Target, a response regulator receiver protein from Alphaproteobacteria: MSLILVIDDNEDLRAVIRRTLEAVGHQVLDAQDGRQGLKLLQQHAPQVMITDILMPTKEGLETIREAKALKPQLAIIAMSGGGSMDSRDLLRIAQEFGADIILEKPFRSATVRQAVEALVAKHGSNAPN

Starting nanobody, numbered sequentially rather than by an antibody scheme: QVQLQESGGGLVQAGGSLRLSCAASGSTQILLIMGWYRQAPGKQRELVAHSNEGGYADYADSVKGRFTISRDNAKNTVYLQMNSLKPEDTAVYYCNAVEKLVEGLHINYWGQGTQVTVSS

A model of the two together, with the target as the first chain:
């Protein structure tokens, strides 16, 4: 059981993620953009942040950097769209966003549950900063 | 879950060589990517070299011709042979691995790092 912050501008996707994770006992905070997400991060202490890295503005990278400055131990699941990624793309996302897990859109609800389960098994503290 | 253990770092004179090793444990799945990053004091961590499961290798321009990455899949281990070392190569070297858990879901793992110091 973890407190999870979900940041995505797509309301329907946030609802699916929330429903999926709450069904297995997680608590979910959701935000439509990085500013709202950072406010929730400061008010609460989520262990995991699931964020879209392709948000309409350049806020995705700034949001992650600010979030990590506030909570260095915060575990990151980066959601990415636009088809298959090659090894260079995966490495770049891992480095630039500090992502523990990369979750490609579109995904099934079971896949987001698997992502959170894998991250909890990693204990969130395995990533270098 | 995958755990990465680096070894082989140390102090070496310029022009010398070191071989880094990184053993991965805790997974029976093929690791999609294994590789090396480095971070010098006050600098951003940078990619040094990586190799996919088929043996393709790619290198940062600054190390091409001097460093060689290789994998031993039977030991689930990646190596970095570093030759013609320069003081500018001084950094903490981190092993990295990417596991494909299922289609569309990739997990990144990092080692704790091993110090390489190249004296002039």
């Amino acid at each position: 059981m973890s407190l999870i912050l979900v940041i995505d501008d797509n309301e329907d996707l946030r609802a699916v993620i929330r429903r999926t994770l709450e069904a297995v006992g997680h608590q979910v905070l959701d935000a439509q953009d990085g500013r709202q997400g950072l406010k929730l991060l400061q008010q609460h202490a989520p262990q995991v942040m699931i964020t879209d890295i392709l948000m309409p503005t350049k806020e995705g990278l700034e949001t992650i950097r600010e979030a990590k400055a506030l909570k260095p131990q915060l575990a990151i699941i980066a959601m990415s769209g636009g088809g298959s990624m090659d090894s260079r793309d995966l490495l770049r996302i891992a480095q630039e966003f500090g992502a523990d897990i990369i979750l490609e859109k579109p995904f099934r609800s079971a896949t987001v549950r698997q992502a959170v389960e894998a991250l909890v098994a990693k204990h969130g503290s395995n990533a270098p900063n | 879950q995958v755990q990465l253990q680096e070894s082989g770092g140390g102090l070496v004179q310029a022009g010398g060589s070191l071989r880094l090793s990184c053993a991965a444990s805790g997974s029976t799945q093929i690791l999609l990517i294994m590789g090396w990053y480095r971070q010098a004091p006050g600098k951003q961590r940078e990619l040094v070299a990586h190799s996919n499961e088929g043996g393709y290798a790619d290198y940062a321009d600054s190390v091409k011709g001097r460093f060689t990455i290789s994998r031993d899949n039977a030991k689930n281990t990646v190596y970095l042979q570093m030759n013609s070392l320069k003081p500018e190569d001084t950094a903490v070297y981190y092993c990295n691995a990417v596991e494909k858990l299922v289609e569309g879901l990739h997990i990144n793992y990092w080692g704790q790092g091993t110090q390489v110091t190249v004296s002039s």

All structures and effects on binding described here come from computation, not experiment.

## Mutant 1

The predicted outcome of L101F+V102I is no real change in binding. In the binder's CDR3, Leu101 only grazes target Ala118, and Phe101 finds no lasting partner. Ile102, like the valine it replaces, just brushes target Thr111 and Gln114. Both positions seem too peripheral for extra bulk to help, and the starting design remains the parent.

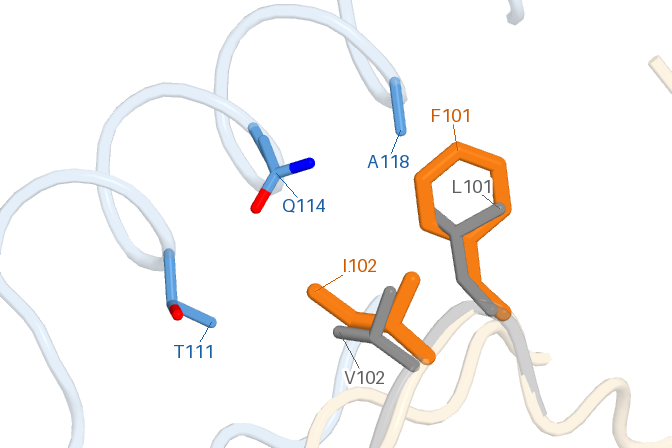
L101F+V102I with target Thr111, Gln114 and Ala118; close-ups show old side chains in gray, new ones in orange and target residues in blue. Dashes in these pictures mark polar contacts in a single prediction; the text follows the consensus of the predictions, so the two can differ.

## Mutant 2

L101D+L105V+I107W yields a binder predicted to grip the target far less firmly than the parent. The parent's CDR3 lays Leu105 against target Ile101, Thr111, Gln114 and Ala115, and Ile107 against target Ile101. The mutant cannot be placed reliably, so its contacts are unknown. Valine may be too short or tryptophan too bulky, and Asp101 adds a charge nearby.

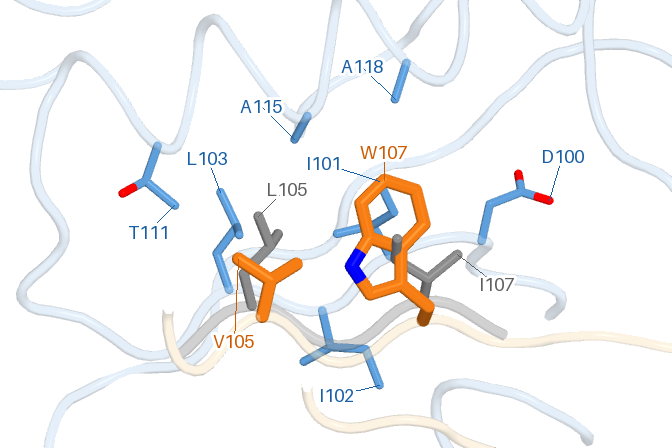
L105V+I107W with target Ile101, Thr111 and Ala115.

## Mutant 3

For I33L+L105V+I107L+N108Q, the computed effect is strongly unfavorable, again without a dependable bound structure. The parent's CDR1 Ile33 touches target Ser87, Leu90 and Leu91, while its Asn108 hydrogen-bonds to target Ala99, Asp100 and Lys122. The swaps look conservative, but each reshapes a contact residue. L105V, shared with mutant 2, is a suspect.

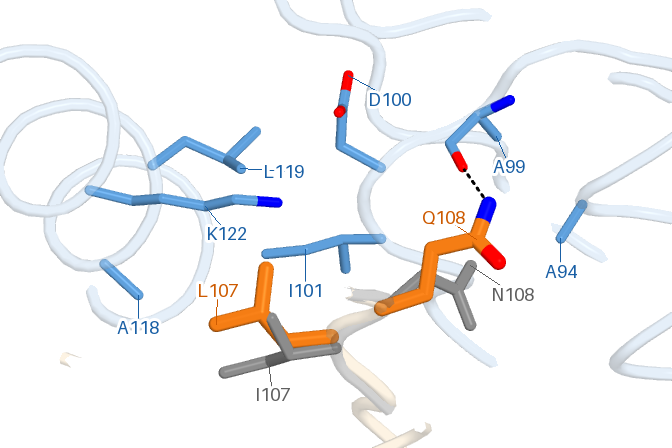
I107L+N108Q with target Ala99, Asp100, Ile101 and Lys122.

## Mutant 4

With H106Y+N108A, predicted binding improves on the parent. Binder Tyr106 keeps the histidine's contact with target Leu90 and backbone bond to target Ile102. Its larger ring also meets target Met85 and Ile102, and it hydrogen-bonds to target Glu104.

Binder Ala108 gives up target Ala94 and Ala99 but still bonds to target Asp100 and Lys122 through its backbone. Fuller coverage of the hydrophobic patch may explain the gain, though neither swap is tested alone. This mutant becomes the parent.

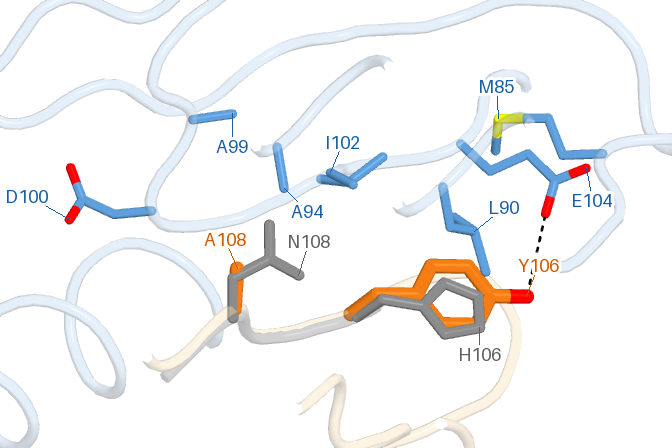
H106Y+N108A with target Met85, Leu90, Asp100, Ile102 and Glu104.

## Mutant 5

The modelled outcome of I33Q+D58E+G104T+L105P is a large loss of binding, and no trustworthy complex emerges. In the parent, CDR2 Asp58 forms a salt bridge with target Arg88, and Gly104 pairs backbones with target Glu104. Threonine and proline could distort that CDR3 pairing, while binder Gln33 puts a polar group where isoleucine meets the target's leucines.

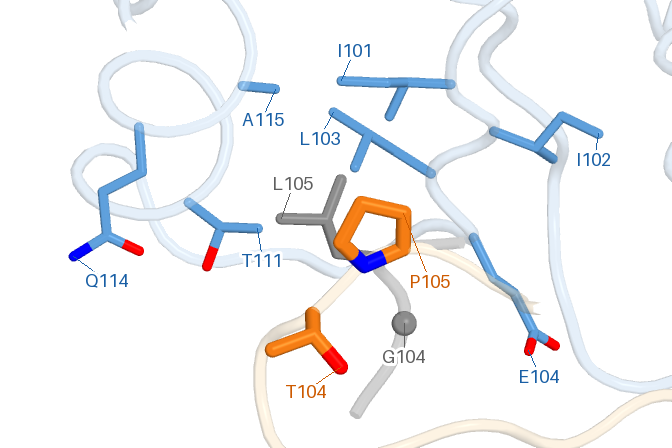
G104T+L105P with target Glu104, Thr111, Gln114 and Ala115.

## Mutant 6

T28I+V98I+I107V gives a binder expected to hold the target more firmly than the parent. In CDR3, Val98 only skims target Leu91, whereas the longer Ile98 settles against target Leu90 and Leu91, plausibly filling a hydrophobic gap. Binder Val107 still touches target Ile101, and CDR1 position 28 has no stable contact before or after. The bond from binder Tyr106 to target Glu104 disappears, so it seems dispensable. This is the new parent.

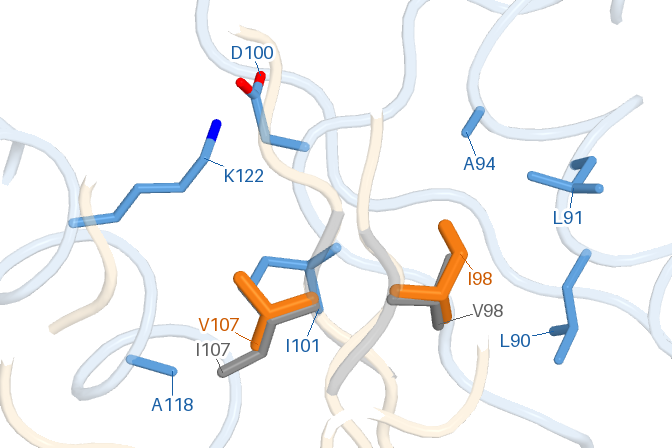
V98I+I107V with target Leu90, Leu91 and Ile101.

## Mutant 7

The predicted effect of I33F+Y59R+G104S+Y106W is strongly unfavorable. Binder Phe33 loses target Leu90, and CDR2 Arg59 loses the tyrosine's faint contact with target Arg88. Binder Ser104 retains its backbone bond, while Trp106 trades target Met85 for Glu104. Framework Tyr37 also loses its hydrogen bond to target Leu91, and framework Leu47 its contact there, suggesting that the larger side chains unseat the binder.

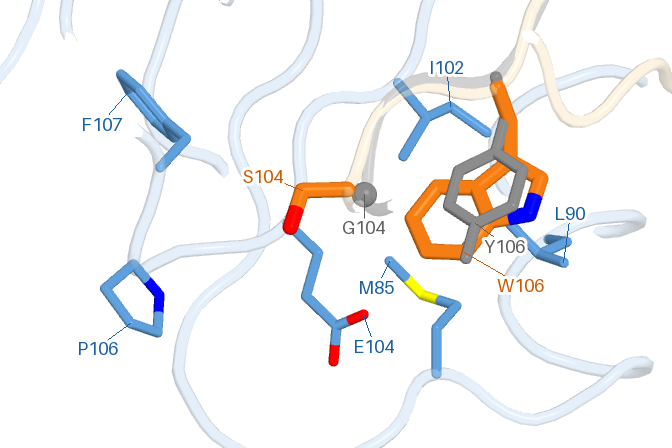
G104S+Y106W with target Met85, Leu90, Ile102 and Glu104.

## Mutant 8

With I98V+Y106W, computed binding weakens relative to the parent. Binder Val98 scarcely reaches target Leu90 and Leu91, and framework Leu47 lets go of that Leu91. Binder Trp106 keeps the tyrosine's partners and adds target Glu104. The result fits a benefit from Ile98, although the tryptophan may carry a cost of its own.

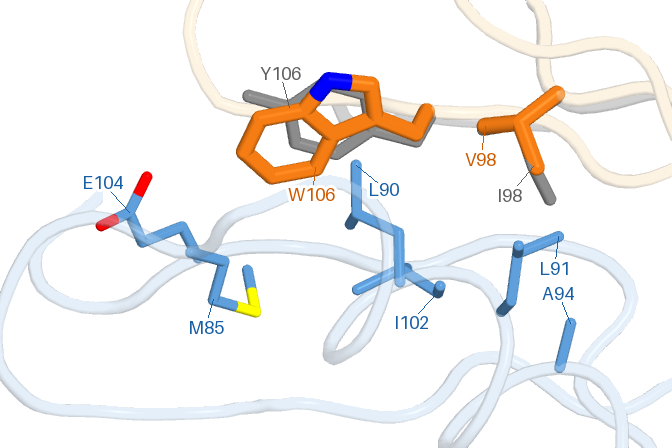
I98V+Y106W with target Met85, Leu90, Leu91 and Ile102.

## Mutant 9

I33K+G104N results in a predicted loss of binding. Binder Lys33 hydrogen-bonds to target Ser87 but abandons target Leu90 and Leu91, and binder Leu47 also leaves the latter. Binder Asn104 keeps the glycine's bond to target Glu104 and adds a bond to its backbone. The new polar contacts apparently fail to repay the lost hydrophobic ones.

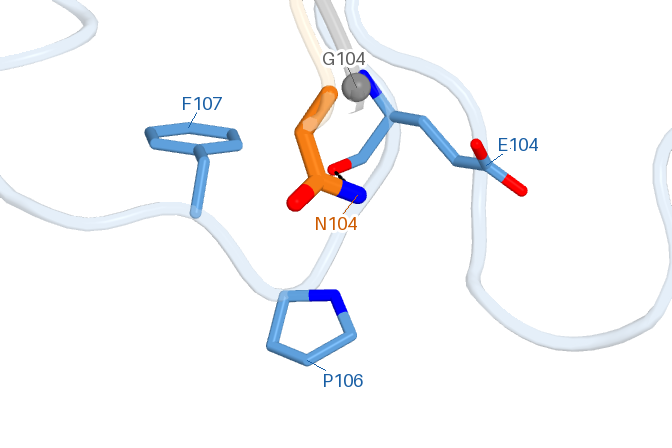
G104N with target Glu104, Pro106 and Phe107.

## Mutant 10

I33V+Y106F yields a binder predicted to grip about as firmly as the parent. Binder Val33 loses target Leu90 but keeps Ser87 and Leu91. Binder Phe106 reproduces the tyrosine's contacts with target Met85, Leu90 and Ile102, suggesting that the ring matters more than the hydroxyl. The parent stays.

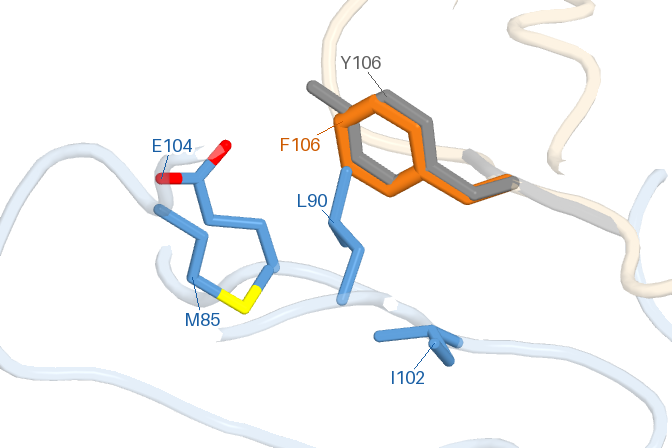
Y106F with target Met85, Leu90, Ile102 and Glu104.

## Mutant 11

For L32Y+Y59D+A108V+Y109D, the computed effect is neutral. CDR1 Tyr32 meets target Leu90 more fully than leucine does, and binder Val108 adds contacts with target Ala94, Ala99, Asp100 and Ile102. Meanwhile, binder Asp109 has little of the tyrosine's contact with target Lys122, and Asp59 drifts from target Arg88. Gains and losses may cancel, and nothing is carried forward.

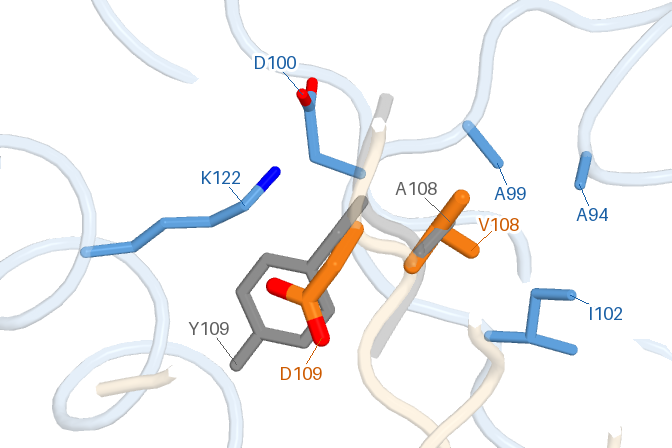
A108V+Y109D with target Ala94, Ala99, Asp100, Ile102 and Lys122.

## Mutant 12

With Q29S+V107I, predicted binding is essentially unchanged, and the parent stands. CDR1 position 29 makes no lasting contact either way, and binder Ile107 rests against target Ile101 as valine does. Either branched residue seems to serve, which makes I107V an unlikely source of mutant 6's gain.

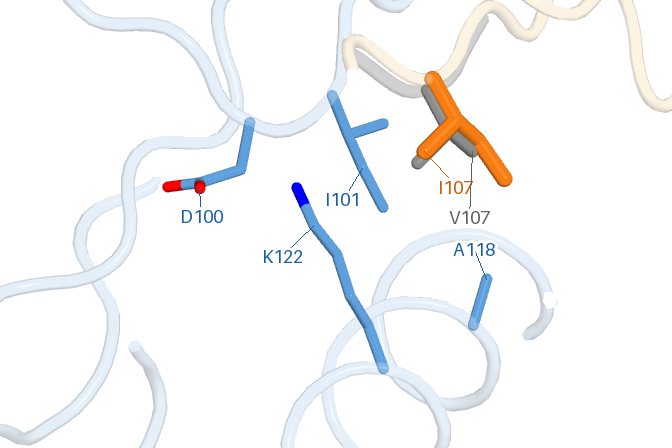
V107I with target Asp100, Ile101, Ala118 and Lys122.

## Mutant 13

The outcome of I98L+L105T+V107I is a large predicted loss of binding. Binder Thr105 touches target Leu103 instead of Thr111, Gln114 and Ala115 on the target's helix. Binder Leu98 keeps target Leu90 but loses Leu91, and Ile107 stays on target Ile101. Since V107I is tolerated in mutant 12, the lost contacts at binder positions 98 and 105 are the likelier causes.

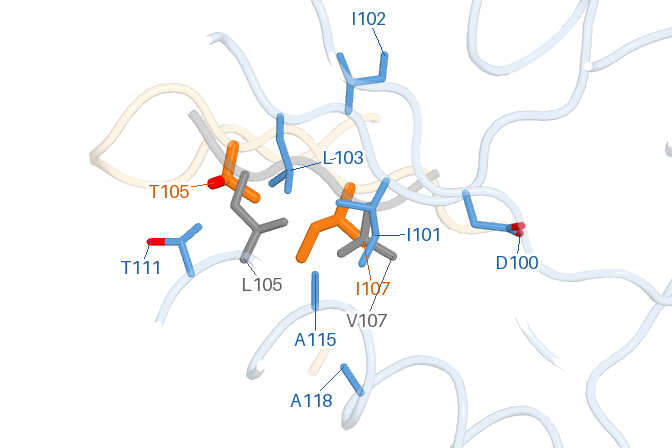
L105T+V107I with target Ile101, Leu103, Thr111 and Ala115.

## Mutant 14

D58E+L105E+Y106F gives a binder expected to hold far less firmly than the parent. Binder Glu58 preserves the salt bridge to target Arg88, and Phe106 preserves the ring contacts. Binder Glu105 touches target Leu103 and Thr111 but loses Gln114 and Ala115. A charge in this largely nonpolar site is the most plausible cause.

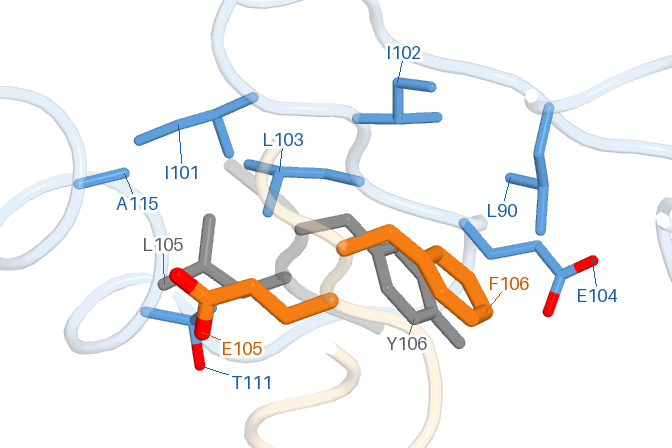
L105E+Y106F with target Leu90, Leu103, Thr111 and Ala115.

## Mutant 15

The modelled effect of Y59I+N96D+I98F+V107I is strongly unfavorable. Binder Ile59 leaves target Arg88, while Ile107 stays on target Ile101. CDR3 Asp96 hydrogen-bonds to target Gln95, where asparagine merely grazes target Leu91, and binder Phe98 adds target Ala94 to its leucine contacts.

However, binder Tyr37, Arg45 and His50 lose hydrogen bonds to target Leu91, Gln95 and Ser87, respectively. The bulky ring or the new charge may disturb the fit.

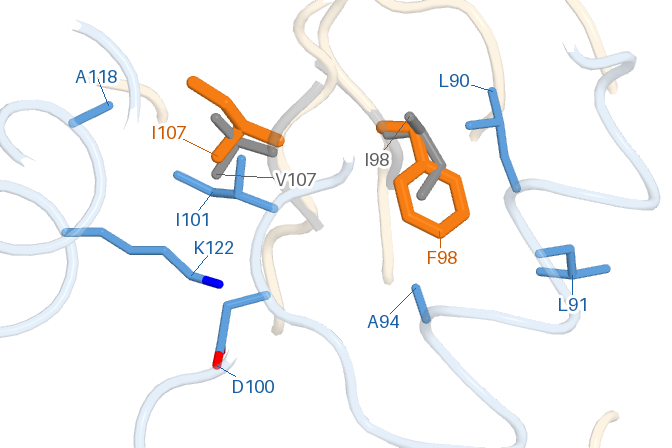
I98F+V107I with target Leu90, Leu91, Ala94 and Ile101.

## Mutant 16

With L32V+I33V+N52T+N96V, predicted binding improves on the parent. Binder Val96 makes a hydrophobic contact with target Leu91, which asparagine hardly reaches. Framework Tyr37 also settles against that leucine, and framework Trp110 against target Ala94. Binder Val33 loses target Leu90, Val32 still only brushes it, and CDR2 Thr52 lightly touches target Ser87. Tighter enclosure of target Leu91 is a reasonable explanation, though N96V is not isolated. All these swaps are kept.

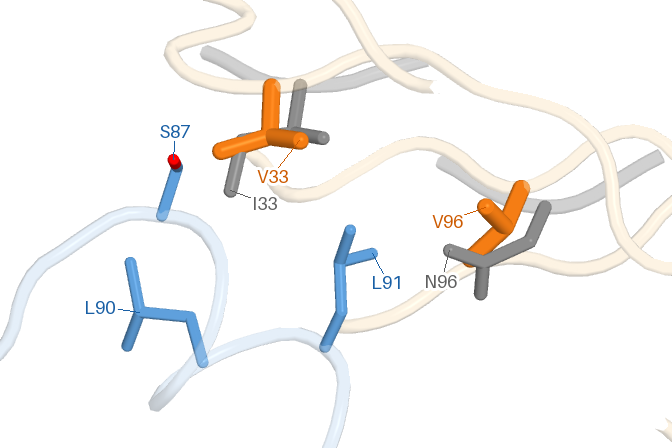
I33V+N96V with target Ser87, Leu90 and Leu91.

## What the predictions favor

Mutant 16 is the best design overall, with a confidently modelled interface and far better predicted binding than the start. It carries T28I+L32V+I33V+N52T+N96V+V98I+H106Y+I107V+N108A.

Final sequence: QVQLQESGGGLVQAGGSLRLSCAASGSIQILVVMGWYRQAPGKQRELVAHSTEGGYADYADSVKGRFTISRDNAKNTVYLQMNSLKPEDTAVYYCVAIEKLVEGLYVAYWGQGTQVTVSS

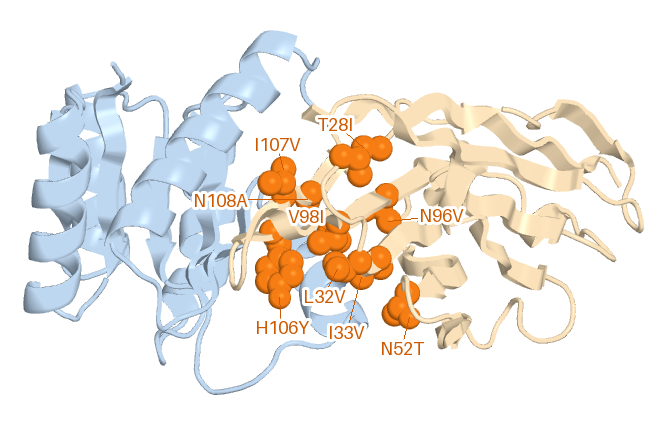
The whole final complex, with the target in pale blue, the binder in pale orange and side chains that differ from the start as orange spheres.

The predictions favor hydrophobic cover for target Leu90 and Leu91. On the binder, that means valine or isoleucine at 33, valine at 96 and isoleucine at 98, supported by Tyr37, Leu47 and His50. At the edge, binder Asp58 pairs with target Arg88.

They also favor a CDR3 whose backbone bonds to target Asp100, Ile102 and Glu104. Along it, the binder does best with Gly104, with Leu105 against target Thr111, Gln114 and Ala115, and with tyrosine or phenylalanine at 106 over target Met85, Leu90 and Ile102. Valine or isoleucine suits binder position 107, and alanine suffices at 108.

The main change to avoid is replacing binder Leu105, since every mutant that does so has far weaker predicted binding. Replacements for binder Gly104, polar residues at 33, aspartate at 96, leucine or phenylalanine at 98 and tryptophan at 106 also appear only in mutants predicted to be weaker. Each comes with other swaps, so these cautions remain inferences.